Side-chain replacements in a minibinder against Vibrio Cas6

The target was the type I-E CRISPR-associated protein Cas6/Cse3/CasE from Vibrio, or possibly one domain of it.

Target sequence: MRVFESSIKVRRIASRNFNHYTIHQNVESIVAGNSTSGDLIRVPYVFDYIVDKPNKMAFVSIRTIQPTNLPGEKSLEYHFDKGQQVKLGLHILPTKRSKIKNDHIFIEDKLERESKVLYRLEESGLDVELLDEVEILSRYFEKGEHKFSQHSARYYVEAKINDVSSFESVFAYGLGRRANFGYGKITILE

Starting design, a 63-residue minibinder: DYEGLMRLMKVKIAAVPGKTKKEHFEVFLNIFKERGVKDIPKAKKDLDKIWEKHEKRMAKLSQ

Co-folded model of the target and the binder:
């Protein structure tokens, strides 16, 4: 399958914390500005970013199934087969409903959130052989008076592909909740 | 857990292809020091191997 990947850098100008809302708006604006229709829904995307606090930079990676014509955009050809062994990186937002808060909350119990992530990976056409939680992150969100931090987790995964079509779908469009909000981007490590 | 830290490094390198080797290694070496990794020269060698494999993979995908 062919995908298109672009990299952008976002410099922090005024805030102690990088604002996830601002980074998300930049990504949406860039993807929409290069859409043939001008409709964000017409060009599906998934993205992730890493904040480098000492250098005051956020490094963003964007994947699409169609070219965006961004400078330095790369066309990448992946070949996935049934029975193929893969090593993956994943950044995901494992949440559950809280009736007390009437909202979705980050799963604080490590075993419970790993079970949820495992379930999502297996629904995606993978036979998971290893799931290793390598990092818990916190992202700051601010829009007007609405301010909070959202926890998320990075995983290293070893798996065998058992359904190529299902895996290709989540590779292209992202895995789980908030796929177009900077979560669910799968990377191939080898 | 040294192995777990190396898995984290692999995941972070692949997550953001636009970040250079130098930019990654500055952060990674500091993380190793903060986490009490004693053999920094070995950690550098292991990072170099991870980076080399990453570069080869990206070159194959771009062909």
């Amino acid at each position: 399958m062919r995908v298109f990947e672009s990299s952008i850098k976002v410099r922090r100008i005024a805030s102690r914390n990088f604002n996830h809302y601002t980074i998300h708006q930049n990504v949406e604006s860039i993807v929409a500005g290069n859409s043939t229709s001008g409709d964000l829904i017409r060009v599906p995307y998934v993205f992730d970013y890493i904040v480098d606090k000492p250098n005051k930079m956020a490094f963003v990676s964007i994947r699409t199934i169609q070219p965006t014509n961004l400078p330095g955009e790369k066309s990448l050809e992946y070949h996935f087969d049934k029975g193929q062994q893969v090593k993956l990186g994943l950044h995901i937002l494992p949440t559950k409903r809280s009736k007390i808060k009437n909202d979705h909350i980050f799963i604080e119990d490590k075993l419970e959130r790993e079970s949820k992530v495992l379930y999502r990976l297996e629904e995606s056409g993978l036979d998971v052989e290893l799931l290793d939680e390598v990092e818990i992150l916190s992202r700051y969100f601010e829009k007007g008076e609405h301010k909070f931090s959202q926890h998320s987790a990075r995983y290293y995964v070893e798996a065998k592909i058992n359904d190529v079509s299902s895996f290709e779908s989540v590779f292209a469009y992202g895995l789980g909740r908030r796929a177009n909000f900077g979560y669910g981007k799968i990377t191939i490590l080898e | 857990d040294y192995e777990g830290l190396m898995r984290l490094m692999k995941v972070k390198i692949a997550a953001v292809p636009g970040k250079t080797k130098k930019e990654h290694f500055e952060v990674f070496l500091n993380i190793f020091k903060e986490r009490g990794v004693k053999d920094i020269p070995k950690a550098k060698k292991d990072l170099d191997k991870i980076w080399e494999k990453h570069e080869k993979r990206m070159a194959k995908l771009s062909q």

All structures and changes in binding came from computation, and none was measured.

The starting design lay mainly against the target's strands. On the binder's first helix, Arg7 and Lys12 formed salt bridges with target Asp132 and Glu135, while Leu8 and Val11 rested against target residues including Val134 and Tyr156. In the following loop, Val16 lay against target Tyr49, Ile50 and Phe59, the backbone of Gly18 hydrogen-bonded to target Ser7, and Lys19 paired with target Asp52. The second helix met target Phe59 through Glu23. On the third, Arg57 hydrogen-bonded to the backbone of target Ile188 and Leu189, while Met58 and Leu61 touched target Leu76.

Each step made replacements in the binder and was compared with the template, the best design up to that point. The starting design was the first template.

Step 1. The Leu8Phe, Pro17Lys and Met58Leu variant was predicted to bind the target far less tightly than the template. It could not be placed reliably, so its contacts were unknown. Leu8 had fitted against target Val134 and Glu135, where a ring may have been too bulky, but either of the other replacements could have been responsible.

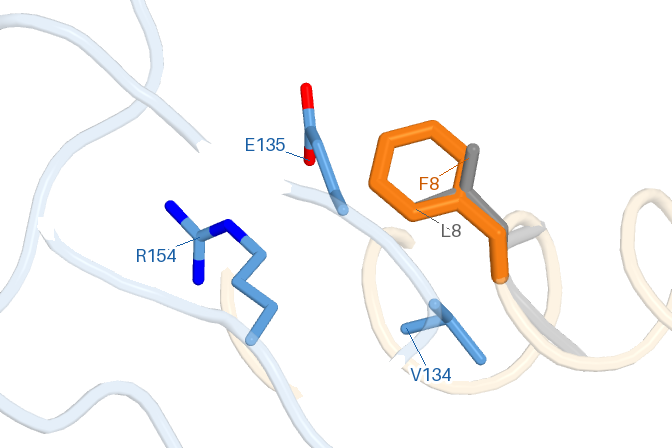
Leu8Phe is overlaid on the template's pose near target Val134, Glu135 and Arg154, with the old side chain gray, the new one orange and target residues blue. Here and below, any dashes link polar atoms that lie close in one sampled model; a bond that most other predictions lack is treated as absent in the text.

Step 2. With Arg7Tyr and Glu23Lys, the model suggested an affinity much lower than before. No dependable pose emerged. The pair removed the charge that had met target Asp132 and reversed the charge beside target Phe59, and their effects could not be separated.

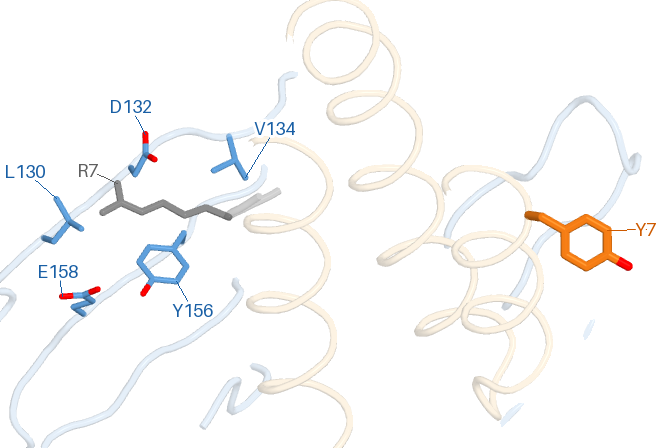
Arg7Tyr is overlaid on the template's pose near target Asp132 and Tyr156.

Step 3. The Arg7Tyr, Val16Ser and Lys19Val variant was computed to be a worse binder than the template. Tyr7 lay against target Asp132 and Tyr156 without a salt bridge. Ser16 kept target Ile50 but lost Tyr49 and Phe59, and Val19 no longer reached target Asp52. A small polar serine probably covered this hydrophobic patch poorly.

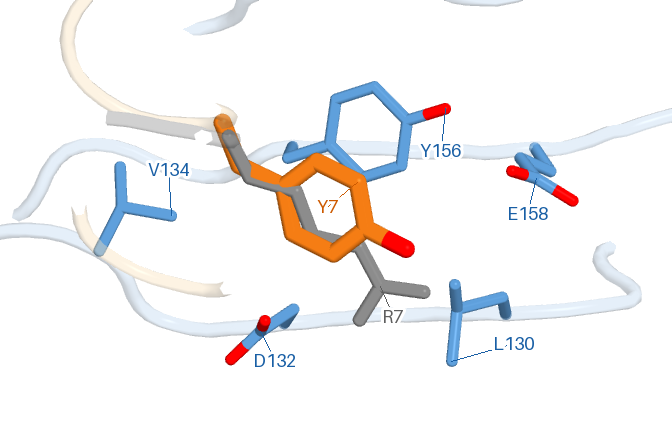
Arg7Tyr is shown with target Leu130, Asp132 and Tyr156.

Step 4. Introduced into the binder, Arg7Leu and Glu23Phe gave a reduced predicted affinity. Leu7 exchanged target Asp132 for Val134, and Phe23 touched target Phe59 as the glutamate had. The binder's loop also lost its polar links to target Ser7 and Asp52, so the cost may have extended beyond the replaced sites.

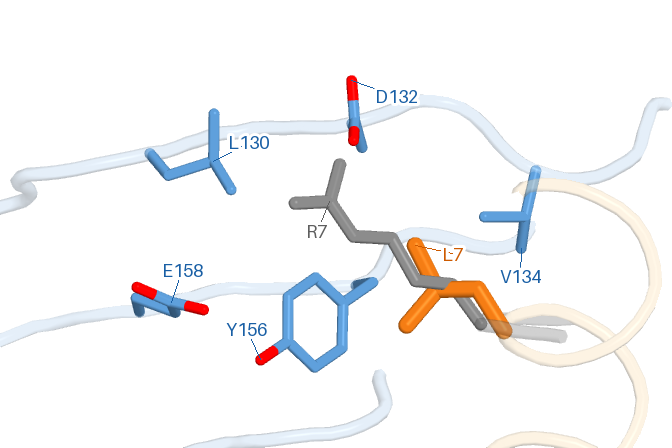
Arg7Leu is shown with target Asp132, Val134 and Tyr156.

Step 5. The complex carrying Arg7Lys and Glu23Arg was modelled as much weaker than the template's. Its arrangement was uncertain. Lysine preserved the charge at binder position 7, so suspicion fell on the positive charge at position 23, shared with step 2, though neither step isolated it.

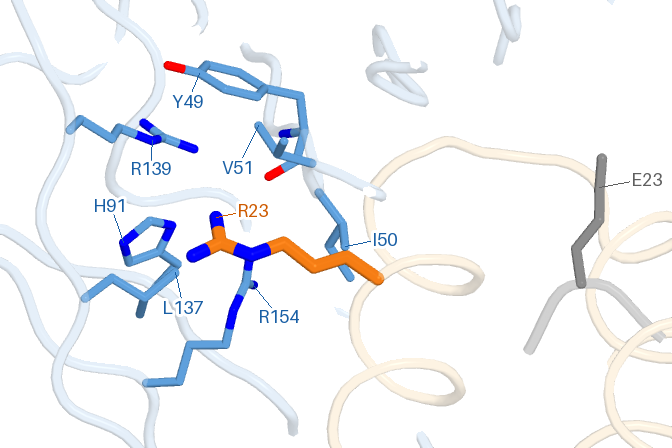
Glu23Arg is overlaid on the template's pose, with target Tyr49, Ile50, Arg139 and Arg154 drawn.

Step 6. According to the model, Val11Ile and Lys19Trp left affinity about where it was. Ile11 kept target Gly89 and Tyr156 and traded Arg154 for Leu189. Trp19 stayed against target Phe59 without the salt bridge to Asp52, suggesting that a large nonpolar side chain could stand in for the lysine. The template was retained.

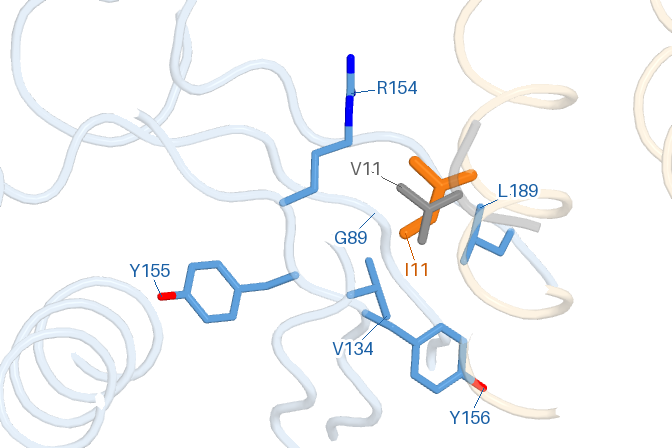
Val11Ile is shown with target Gly89, Arg154, Tyr156 and Leu189.

Step 7. The Ala15Arg and Arg57Asp variant was expected to be a far worse binder than the template. It had no trustworthy pose. Ala15 had only grazed the target, near Asp48, Arg154 and Lys185, where arginine might have been crowded or repelled. Asp57 could not donate Arg57's side-chain hydrogen bonds and might have been repelled by target Glu190.

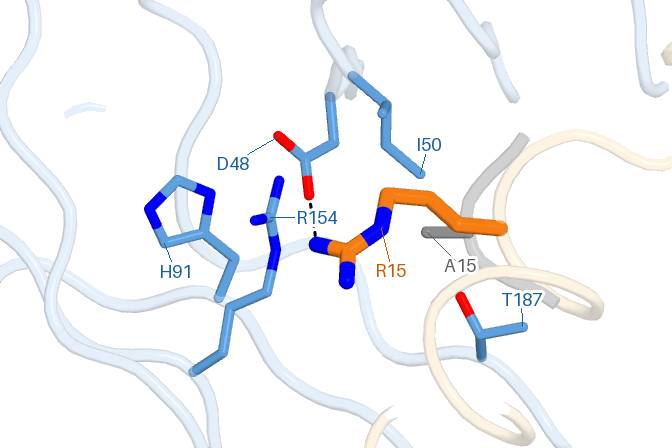
Ala15Arg is shown with target Asp48, Arg154 and Thr187.

Step 8. Together, Arg7Tyr and Gly18Ser gave a sharply lower computed affinity. Tyr7 touched only target Tyr156. Ser18 still hydrogen-bonded to target Ser7, but binder Val16, Lys19 and Leu61 lost contacts with target Tyr49, Asp52 and Leu76, respectively. Glycine permits backbone angles that other residues resist, so replacing it may have distorted the loop.

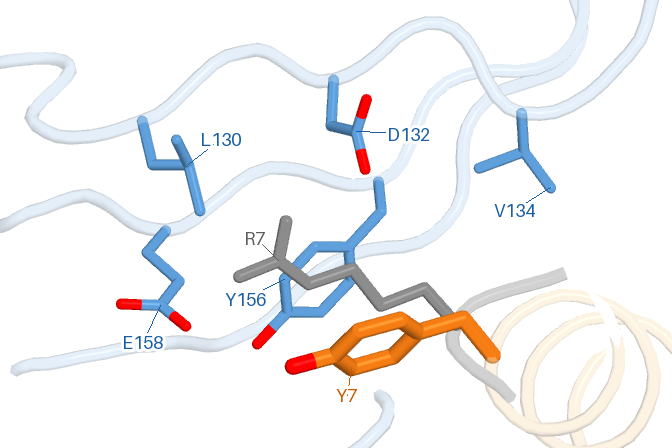
Arg7Tyr is shown with target Asp132, Val134 and Tyr156.

Step 9. The Arg7Trp, Gly18Trp and Leu61Trp variant was predicted to bind far less tightly than the template. The new rings reached target Leu189, Lys74 and Ile188, respectively, but the salt bridges to target Asp132 and Asp52 disappeared, as did the hydrogen bond to target Ser7. Added bulk apparently did not compensate, and the loop had again lost its glycine.

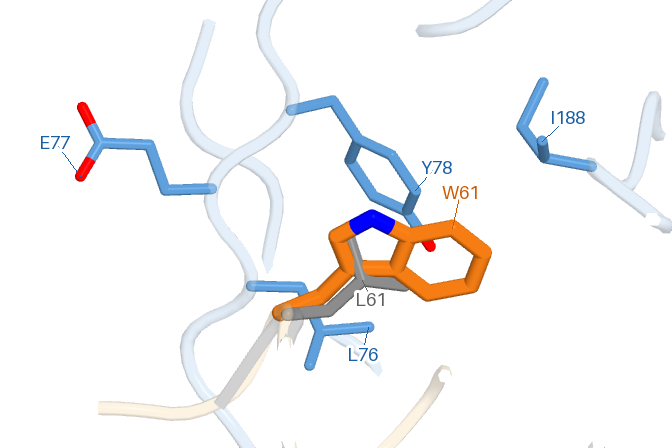
Leu61Trp is shown with target Leu76, Glu77, Tyr78 and Ile188.

Step 10. For Val11Ile, Pro17Arg and Val27Asn, the model put affinity much lower than before. Ile11 sat as in step 6, Arg17 formed a salt bridge with target Glu5, and Asn27 hydrogen-bonded to the backbone of target Val51. However, binder Val16 lost target Tyr49, Ile50 and Phe59. Removing the rigid proline may have reshaped the loop at the expense of that packing.

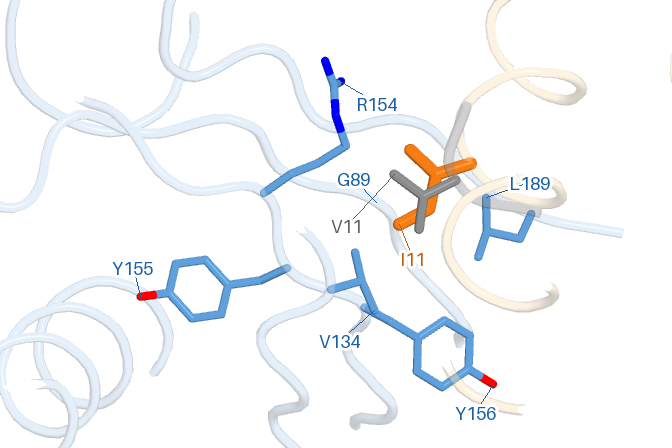
Val11Ile is shown with target Gly89, Tyr156 and Leu189.

Step 11. The Val16Leu, Gly18Ser and Glu23Gly variant was computed to be a much poorer binder than the template. Its placement was too uncertain to read contacts from. It enlarged the residue beside target Ile50, removed the loop's glycine and put a helix-weakening glycine beside target Phe59, any of which could have mattered.

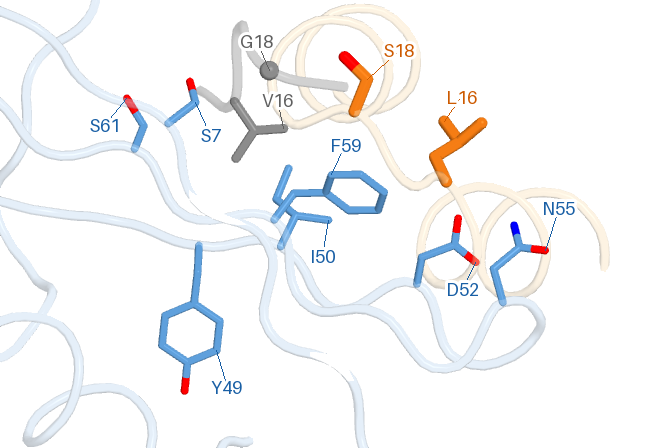
Val16Leu and Gly18Ser are overlaid on the template's pose near target Ser7, Tyr49, Ile50 and Phe59.

Step 12. With Lys12Tyr and Glu23Leu introduced, predicted affinity was roughly conserved. Tyr12 replaced the salt bridge to target Glu135 with a hydrogen bond and lay against target Arg154 without lysine's like charge. Leu23 kept target Phe59, but the loop's polar links to target Ser7 and Asp52 were lost. Gains and losses seemed to balance, and the template stayed.

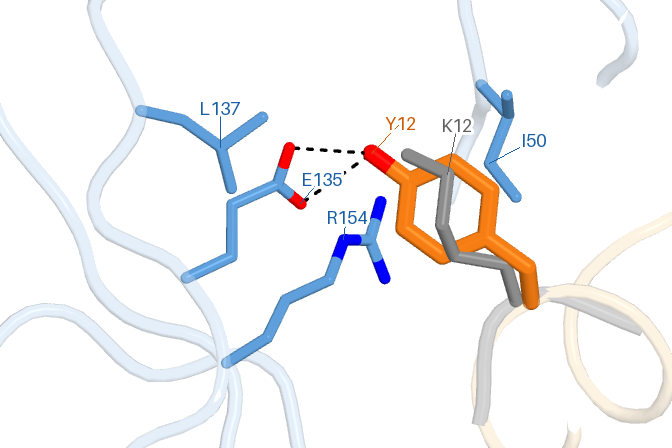
Lys12Tyr is shown with target Ile50, Glu135 and Arg154.

Step 13. The Lys19Met and Ile31Val variant was modelled as binding more tightly than the template. Met19 gave up the salt bridge to target Asp52 and settled against target Ile50 and Phe59, a surface suited to a flexible nonpolar chain. Binder Ala15 gained contact with target Asp48 and a backbone hydrogen bond to target Lys185. Position 31 made no lasting target contact, so Met19 was the likelier contributor, though it was not tested alone. This variant became the template.

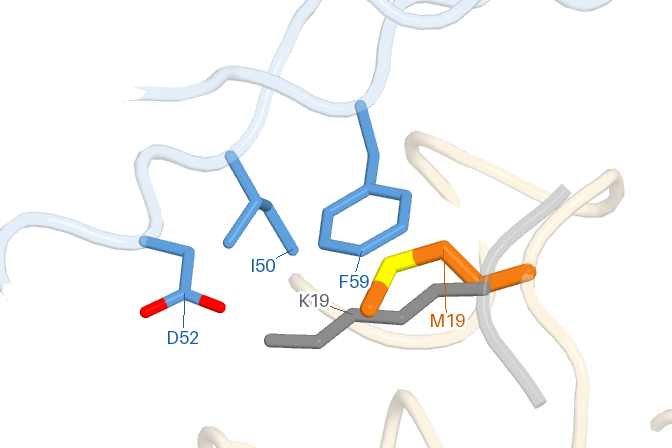
Lys19Met is shown with target Ile50, Asp52 and Phe59.

Step 14. The model suggested that Val27Thr and Gln63Arg left affinity essentially unchanged. Thr27, similar in shape to valine, kept the contact with target Asp52, and position 63 remained without a steady partner. Binder Ala15 lost its recent contacts at no evident net cost. Neither replacement was carried forward.

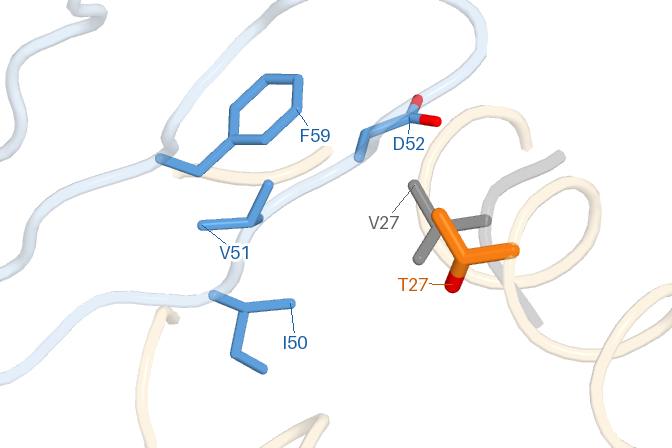
Val27Thr is shown with target Ile50, Val51 and Asp52.

Step 15. The Val11Arg and Leu61Phe variant was expected to be a far worse binder than the template. No reliable complex was obtained. Val11 had sat against target Gly89 and Tyr156, close to Arg154, probably a poor site for a long positive side chain. Phe61 also repeated step 9's use of a ring beside target Leu76 and Tyr78.

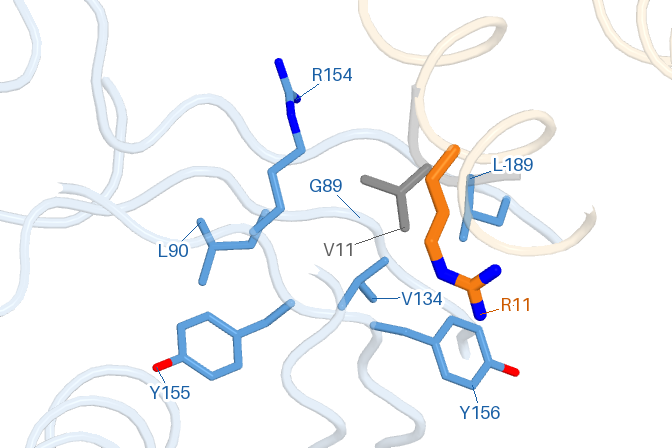
Val11Arg is overlaid on the template's pose near target Gly89, Arg154 and Tyr156.

Step 16. Combined, Lys12Phe, Ala15Leu and Met19Ala lowered the computed affinity. Phe12 lost target Glu135, to which it could offer neither lysine's charge nor tyrosine's hydroxyl. The backbone hydrogen bond at position 15 moved from target Lys185 to Ser61. Ala19 no longer reached target Ile50, plausibly undoing the packing gained in step 13.

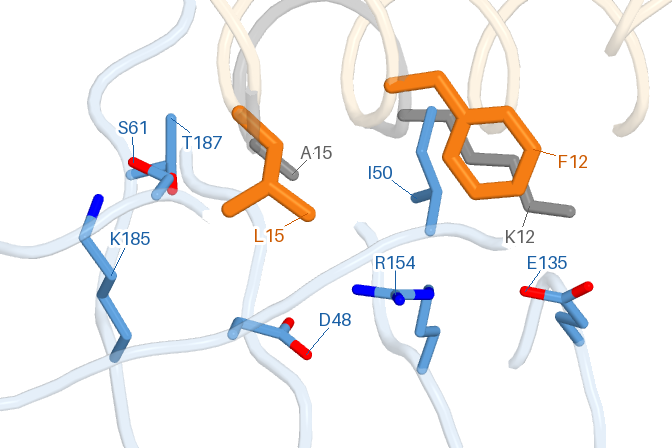
Ala15Leu and Lys12Phe are shown with target Asp48, Ile50, Ser61, Glu135 and Arg154.

Step 17. The complex carrying Val16Lys and Arg57Ala was predicted to be weaker than the template's. Lys16 kept only target Ile50, much as serine had. Ala57 merely brushed target Glu190 and lost the hydrogen bonds to the backbone of target Ile188 and Leu189. Both losses probably contributed.

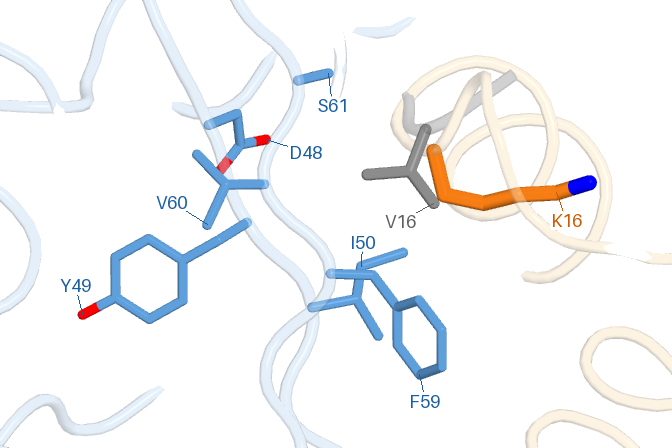
Val16Lys is shown with target Tyr49, Ile50, Val60 and Ser61.

Step 18. With Arg7Tyr, Glu26Ser and Asn30Gln, the model put affinity higher than before. Tyr7 traded the salt bridge for packing across target Leu130, Asp132 and Tyr156. Positions 26 and 30 had lacked steady contacts, but Ser26 now hydrogen-bonded to target Asp52 and Asn55, while Gln30 hydrogen-bonded to Asp52 and touched Pro54. Neutral donors plausibly suited that aspartate better than a nearby glutamate. Arg7Tyr had also appeared in steps 2, 3 and 8, so its own effect remained unresolved. This variant became the template.

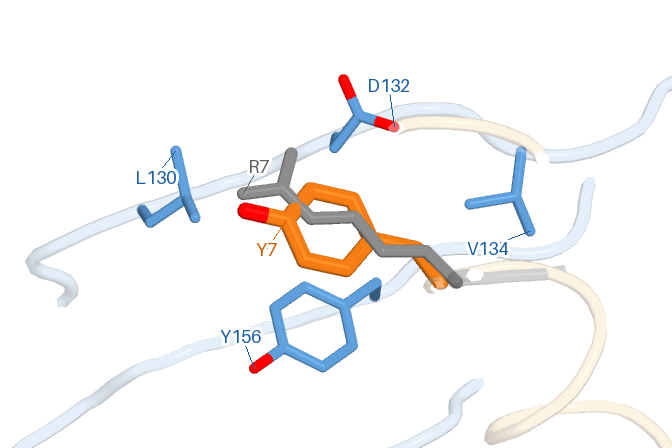
Arg7Tyr is shown with target Leu130, Asp132, Val134 and Tyr156.

The step 18 design was the best overall, carrying Arg7Tyr, Lys19Met, Glu26Ser, Asn30Gln and Ile31Val. It was predicted to bind far better than the starting design, and its interface was modelled with confidence.

Final design: DYEGLMYLMKVKIAAVPGMTKKEHFSVFLQVFKERGVKDIPKAKKDLDKIWEKHEKRMAKLSQ

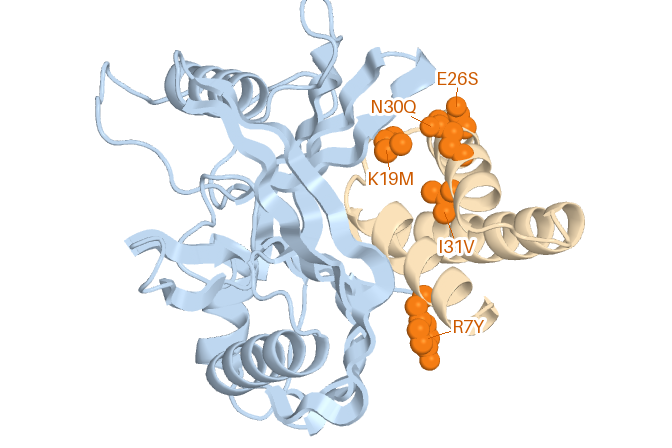
The final complex is shown with the target pale blue, the binder pale orange and side chains that differ from the start as orange spheres.

Because replacements always came in groups, the lessons for single positions were inferences. The predictions favored nonpolar cover for target Tyr49, Ile50 and Phe59, supplied by binder Val16 and a long uncharged residue such as Met19, with Pro17 and Gly18 preserved in the loop. Beside that patch, they favored neutral hydrogen-bond donors at binder positions 26 and 30 for target Asp52 and Asn55.

On the first helix, the favored design had tyrosine at position 7 against target Leu130 and Tyr156, Leu8 against target Val134, a compact hydrophobic residue at 11 against target Gly89, and a side chain at 12 able to bond with target Glu135. On the third, it kept Arg57 for the backbone of target Ile188, and Met58 and Leu61 for target Leu76.

The predictions argued against replacing binder Val16, Gly18 or Arg57, enlarging Ala15, putting a positive charge at 11 or 23, or using a short side chain at 19 or a ring at 61. The original salt bridges to target Asp52 and Asp132 appeared dispensable when packing and hydrogen bonds took their place.